Interviewer: An arginine stands out on a strand near the start of our target, a DUF1508 domain-containing protein from a Gammaproteobacteria bacterium. The target sequence is: MNQKRAVEHYKDHELIFTAIPDKDGWRYTISIVTHKGDNSAVHSEQSDKAFGSDTLALQAAASHARQLVDENTSQ

The starting nanobody, numbered sequentially along its chain, is: QVQLQESGGGLVQAGGSLRLSCAGSGRTSDIMYEAWFRQAPGKEREFVSSIVVDVDSKVYRDSVKGRFTIARDNAANAVYLQMNSLKPEDTAVYYCAALLEGETYLYWGQGTQVTVSS

Structure prediction before any mutation:
Amino acid sequence: MNQKRAVEHYKDHELIFTAIPDKDGWRYTISIVTHKGDNSAVHSEQSDKAFGSDTLALQAAASHARQLVDENTSQ
Amino acid sequence: QVQLQESGGGLVQAGGSLRLSCAGSGRTSDIMYEAWFRQAPGKEREFVSSIVVDVDSKVYRDSVKGRFTIARDNAANAVYLQMNSLKPEDTAVYYCAALLEGETYLYWGQGTQVTVSS
Repeated sequence: MNQKRAVEHYKDHELIFTAIPDKDGWRYTISIVTHKGDNSAVHSEQSDKAFGSDTLALQAAASHARQLVDENTSQ
Repeated sequence: QVQLQESGGGLVQAGGSLRLSCAGSGRTSDIMYEAWFRQAPGKEREFVSSIVVDVDSKVYRDSVKGRFTIARDNAANAVYLQMNSLKPEDTAVYYCAALLEGETYLYWGQGTQVTVSS
């Protein structure tokens, strides 16, 4: 089984998603690249649960990553 | 470790084209994401375009969409930025960056100068 990736630009962040096959379905990882002046920072997370498809995992990853960016930037 | 080297910069008239290349060496099999950034004098470095390695998923900043195209040659471990319809506002040092799986920082190239004259 092949992992799947996608990238999205959101509010001066690059959101990088990877759906990884697992024996119980698909899990995701996210990497959020934040650009602040000449500095860049990377935050990474992975899901605790499996999803029924790579599409569902990527959709969940995107929703979670956007939420993290919104929570961080609303401060 | 990964080393990145940009090339293809230069002086071009407005409306012209350039193609930038970023050659990678070292642990290139672990690269999952590559991007182009640029920095004009006195300004902050800004995002231009990005691509993920496994699929044709690409992002462009709005001001370059339709003019710039990012592409990756996996066999050569290289990423390209085709820049068409260049404007003086595109004048900057262009940097290539890469993120490796499992790492929390970007690797950066040395930069290549692009100058667009009116």

How does it meet that arginine?

Designer: The binder's M32, V52, D54 and E101 surround it, at target position R5. Further across the sheet, binder Y33 rests on target V7, E14 and I16. All structures and binding effects here are computed, not measured.

Interviewer: What does L99V do in the binder's CDR3?

Designer: Predicted binding is essentially unchanged, so the starting design remains the current lead. Valine rests on target V42 as leucine does, suggesting that a shorter side chain suffices.

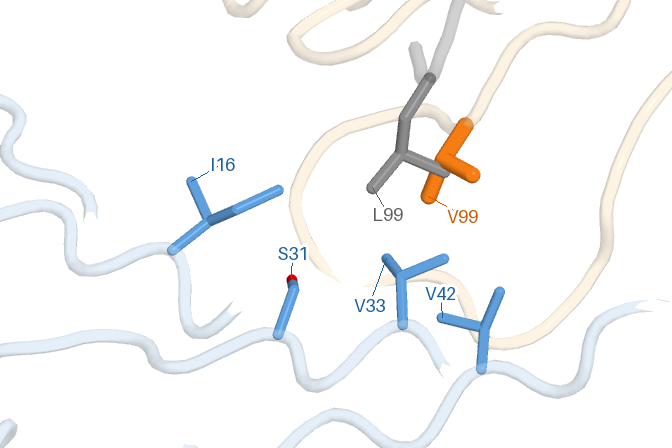
L99V is shown with the old side chain gray, the new one orange, and target I16, S31, V33 and V42 blue. Each close-up shows one of several predicted models, with close polar atoms joined by dashes; the text goes by what most predictions agree on, which may be fewer bonds.

Interviewer: And Y33S, in CDR1?

Designer: That is a large predicted loss. Tyrosine covers target V7, E14 and I16 and hydrogen-bonds to E14. Serine probably cannot fill that space, though the model gives no reliable pose to inspect.

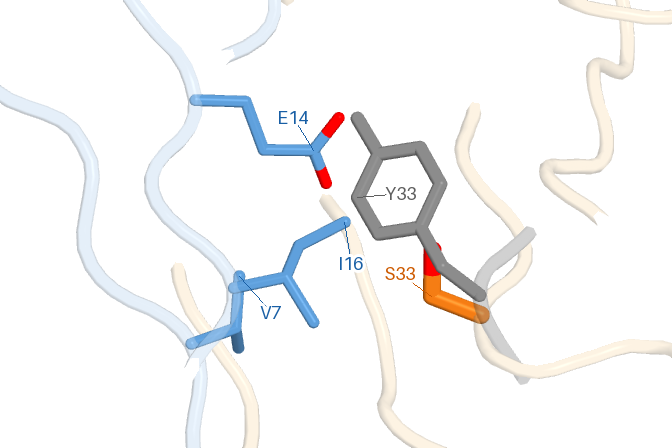
Y33S is shown beside target V7, E14 and I16.

Interviewer: What about V52L, in CDR2?

Designer: It is predicted to be harmless, but is not kept. Either hydrophobic side chain lies against target R5, A6 and V7. The salt bridge from binder D54 to R5 disappears without evident cost.

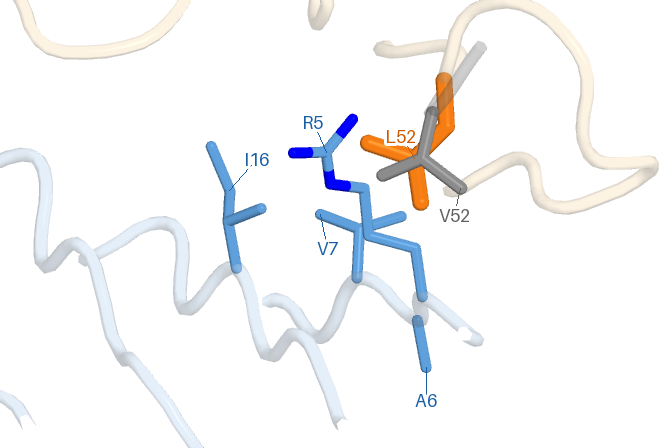
V52L appears with target R5, A6, V7 and I16.

Interviewer: Suppose S57I in CDR2 joins L99W and T104I in CDR3?

Designer: That design is less likely to bind, by the model. I57 trades serine's hydrogen bond to the target V7 backbone for packing, W99 reaches target I16 and S31 as well as V42, and I104 pairs backbones with V42. Hydrogen bonds to target E14 and D38 vanish elsewhere. Added bulk may displace polar contacts, but no edit can be singled out.

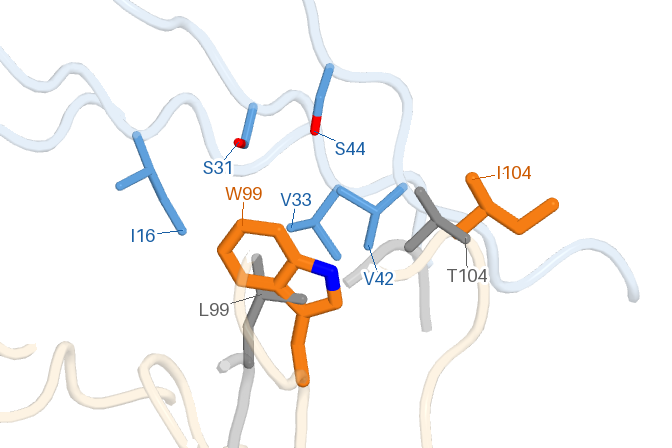
L99W and T104I appear with target I16, S31, V42 and S44.

Interviewer: How about Y33P, S50D and L99P, one in each CDR?

Designer: Predicted binding is sharply reduced, with no dependable pose. The tyrosine ring is gone, prolines may distort the backbone, and aspartate puts a negative charge where serine hydrogen-bonds to the target's acidic E14. Any of these could contribute.

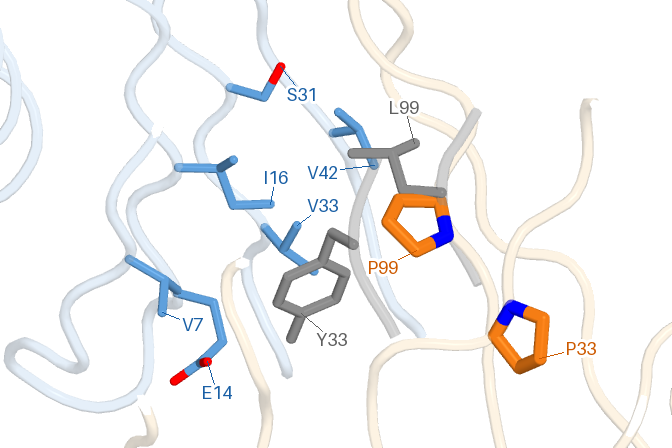
Y33P and L99P are laid onto the earlier design's pose, beside target V7, E14, I16 and V42.

Interviewer: What does D54V do in CDR2?

Designer: It is expected to hurt. Valine cannot form aspartate's salt bridge with target R5, and the binder's placement becomes uncertain. Other designs lose that bridge harmlessly, so aspartate may also matter for the loop's shape or polarity.

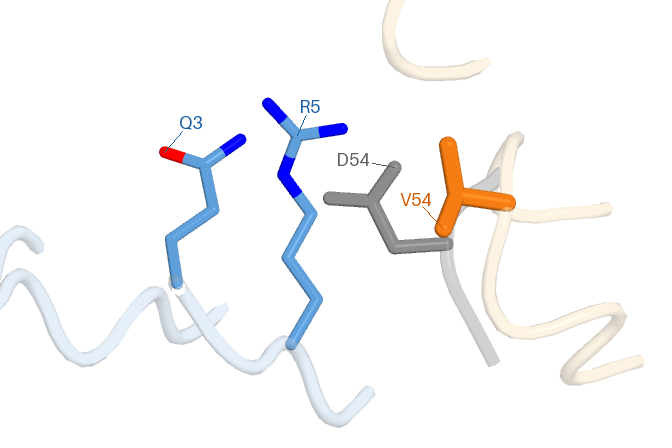
D54V is shown near target Q3 and R5.

Interviewer: And V52R, D54S and S57F, all in CDR2?

Designer: Together they bring a large predicted loss, and no trustworthy pose emerges. The original residues engage target R5 through V7. Adding a positive charge near R5 while removing a negative one plausibly causes repulsion, and phenylalanine cannot make serine's hydrogen bond.

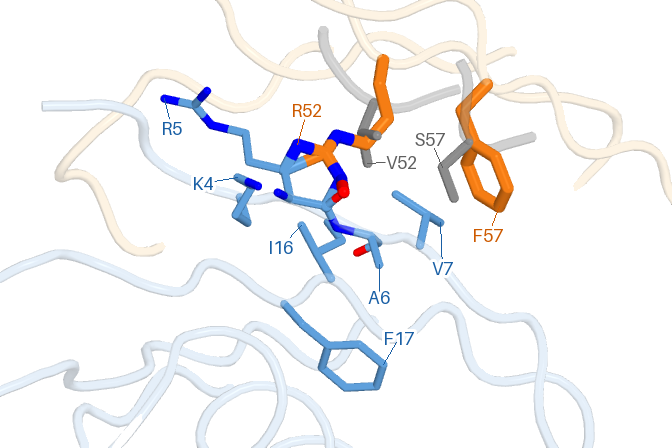
V52R and S57F appear with target R5, A6, V7 and I16.

Interviewer: What if V52L comes with V55D in CDR2 and T104L in CDR3?

Designer: The combination is predicted to be harmful. L52 keeps valine's contacts, while D55 only grazes target R5, and L104 target V42 and S44. Framework contacts with target G37 and D38 fall away. V52L alone is tolerated, which points toward the other edits or the combination, but the contacts give no clear cause.

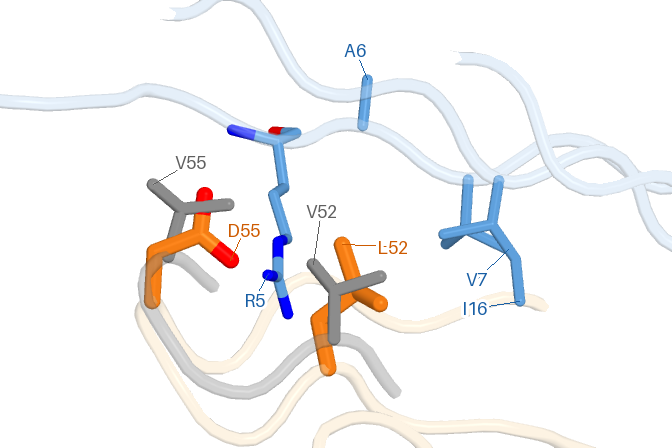
V52L and V55D are shown with target R5, A6 and V7.

Interviewer: How does T104N fare alone?

Designer: Predicted binding stays about level. Threonine only brushes target V42, whereas asparagine hydrogen-bonds to the backbone and side chain of target S44. Hydrogen bonds lost at target E14 and D38 may offset that.

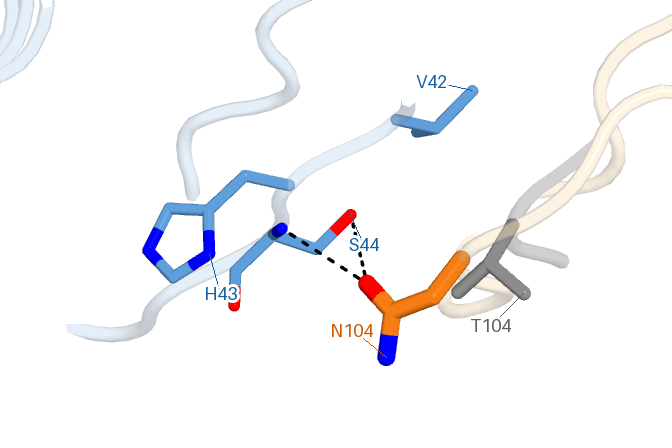
T104N appears beside target V42, H43 and S44.

Interviewer: And L99T, in the same loop?

Designer: The design is about as likely to bind, by the model. Threonine hardly reaches target V42, so leucine's packing there seems dispensable, although new CDR2 contacts with target R5, V7 and I16 may compensate.

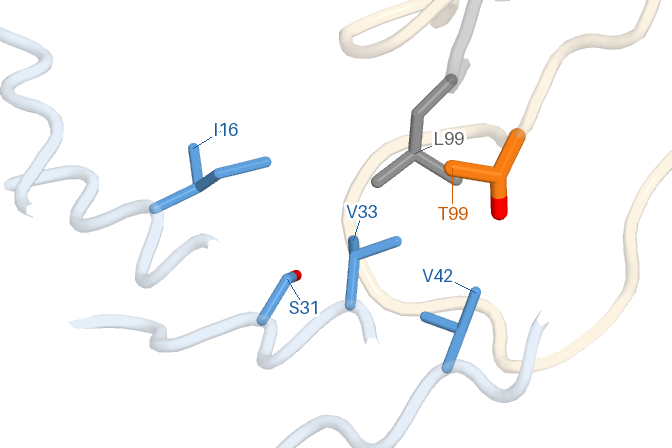
L99T is shown with target I16, S31, V33 and V42.

Interviewer: What about T104D?

Designer: It makes little predicted difference, and the starting design is still the current lead. Like asparagine, aspartate hydrogen-bonds to target S44, while framework contacts with target H35, G37 and D38 are lost. It looks like another even trade.

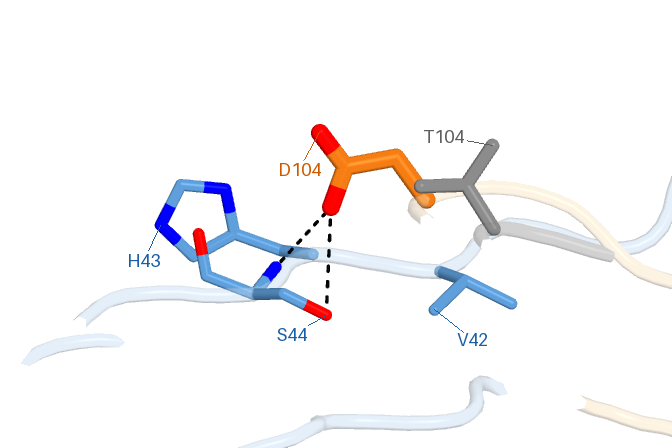
T104D appears with target V42, H43 and S44.

Interviewer: What happens with M32V, in CDR1?

Designer: Predicted binding is improved, and this becomes the current lead. Methionine touches target R5 and I16, while valine keeps only R5. The pose shifts: binder V52 reaches I16, the V53 backbone hydrogen-bonds to R5, and V55 meets target V7, though some contacts with target E14, H35 and D38 go. The shorter residue may let CDR2 settle closer, but L99T brings those same new contacts without a predicted gain, so they are not the whole explanation.

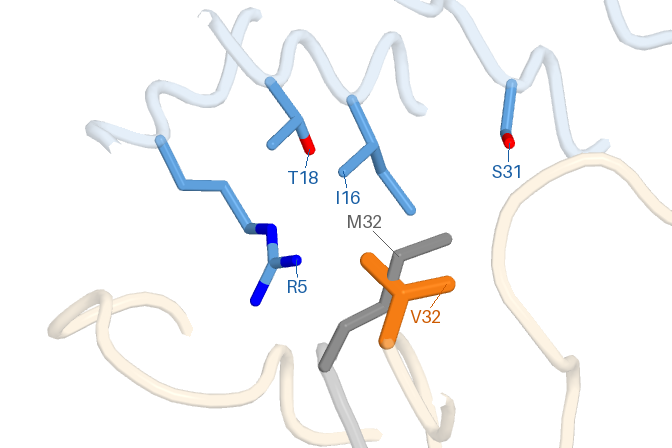
M32V is shown among target R5, I16, T18 and S31.

Interviewer: From there, what do V32I, V53I and T104S do, across the three CDRs?

Designer: They are expected to help, and all are carried into the current lead. I32 keeps the packing against target R5, and I53 the backbone hydrogen bond to it. S104 turns threonine's glancing contacts into a hydrogen bond with the target S44 backbone. In the framework, F37 meets target S40, and E44 approaches target D38 despite their like charges. The credit cannot be divided among the edits.

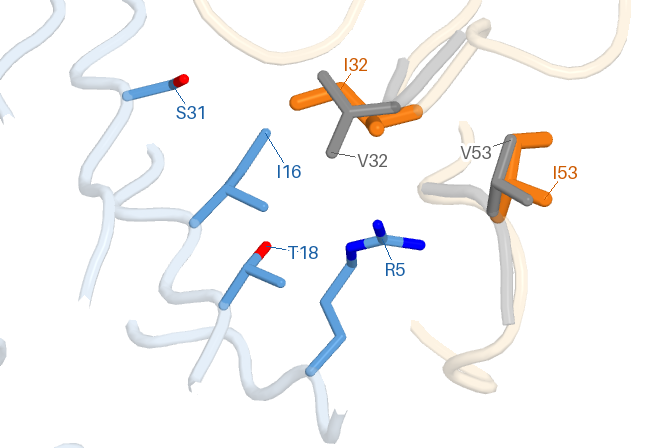
V32I and V53I appear with target R5, I16, T18 and S31.

Interviewer: And I53W and D56G in CDR2, with S104D in CDR3?

Designer: That design is far less likely to bind, by the model. W53 loses the backbone hydrogen bond to target R5, and D104 bonds to the side chain of target S44 instead of its backbone. Position 56 has no stable contact either way. A bulky tryptophan and a flexible glycine may unsettle CDR2, but neither is isolated here.

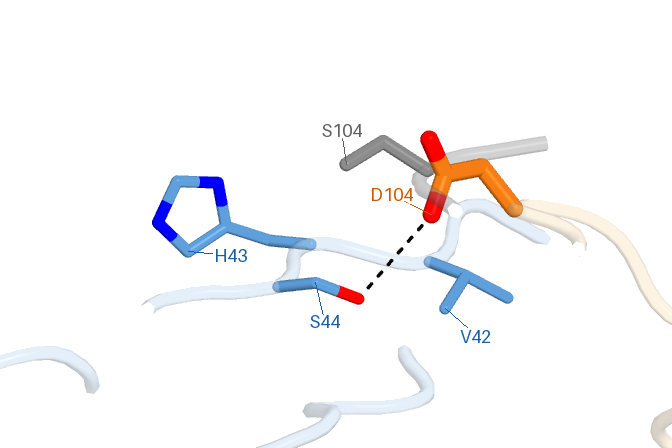
S104D is shown beside target V42, H43 and S44.

Interviewer: What about I53A alone?

Designer: Predicted binding is about the same, and the current lead keeps isoleucine. Alanine preserves the hydrogen bond to target R5. That bond uses the binder's backbone, which probably explains why the side chain can shrink.

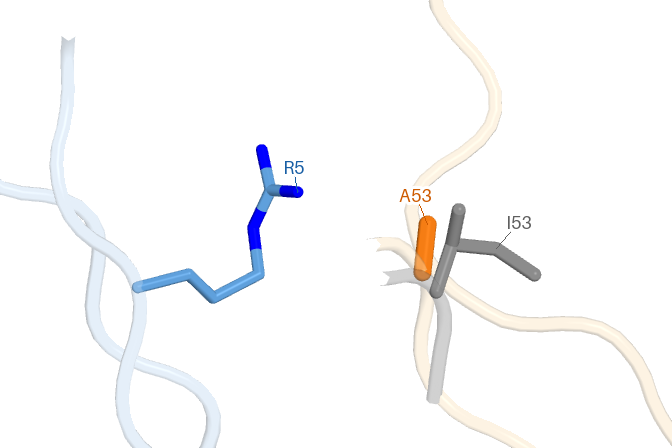
I53A appears next to target R5.

Interviewer: What does E101L do in CDR3?

Designer: It gives a predicted gain and joins the current lead. Glutamate forms a salt bridge with target R5, hydrogen-bonds to T18 and touches T29. Leucine gives up the polar bonds and lies against both threonines. Their methyl groups may suit a nonpolar partner, which also avoids the cost of stripping water from a charge.

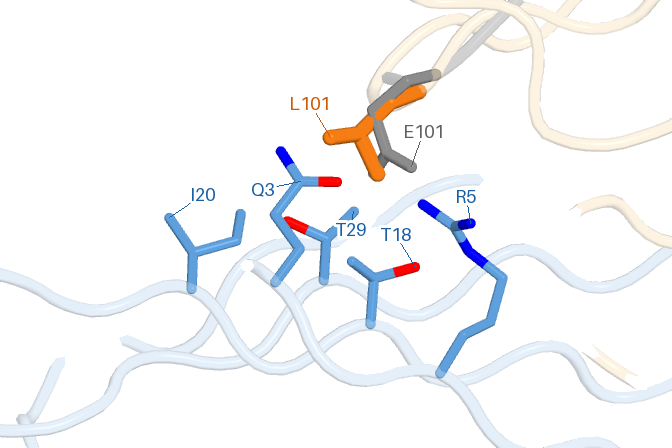
E101L is shown with target R5, T18, I20 and T29.

Interviewer: Which design comes out best overall?

Designer: That one, carrying M32I, V53I, E101L and T104S. By the model, it is far more likely to bind than the start, and its interface is confidently predicted. Its sequence is: QVQLQESGGGLVQAGGSLRLSCAGSGRTSDIIYEAWFRQAPGKEREFVSSIVIDVDSKVYRDSVKGRFTIARDNAANAVYLQMNSLKPEDTAVYYCAALLLGESYLYWGQGTQVTVSS

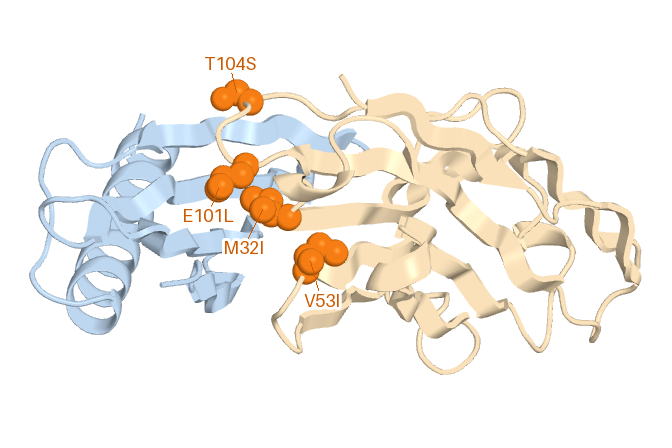
The whole final complex shows the target pale blue and the binder pale orange, with side chains that differ from the start as orange spheres.

Interviewer: So what does this target want from a binder?

Designer: The predictions favor surrounding target R5 with a branched hydrophobic residue at binder position 32, a backbone hydrogen bond from 53 and aspartate at 54, while an aliphatic residue at 52 covers target V7 and I16. They favor keeping binder Y33, which ends up against target I16 and V33 and hydrogen-bonded to H35, and placing leucine at 101 over target T18 and T29. In the best design, serines at 50 and 104 supply hydrogen bonds to target E14 and S44, though neither is assessed alone. Binder position 99 tolerates smaller side chains.

They argue against shrinking Y33 to serine or replacing D54 with valine. More tentatively, because the evidence comes from combined edits, they disfavor prolines at 33 and 99, positive charge at 52, negative charge at 50, and bulky aromatics at 53, 57 or 99.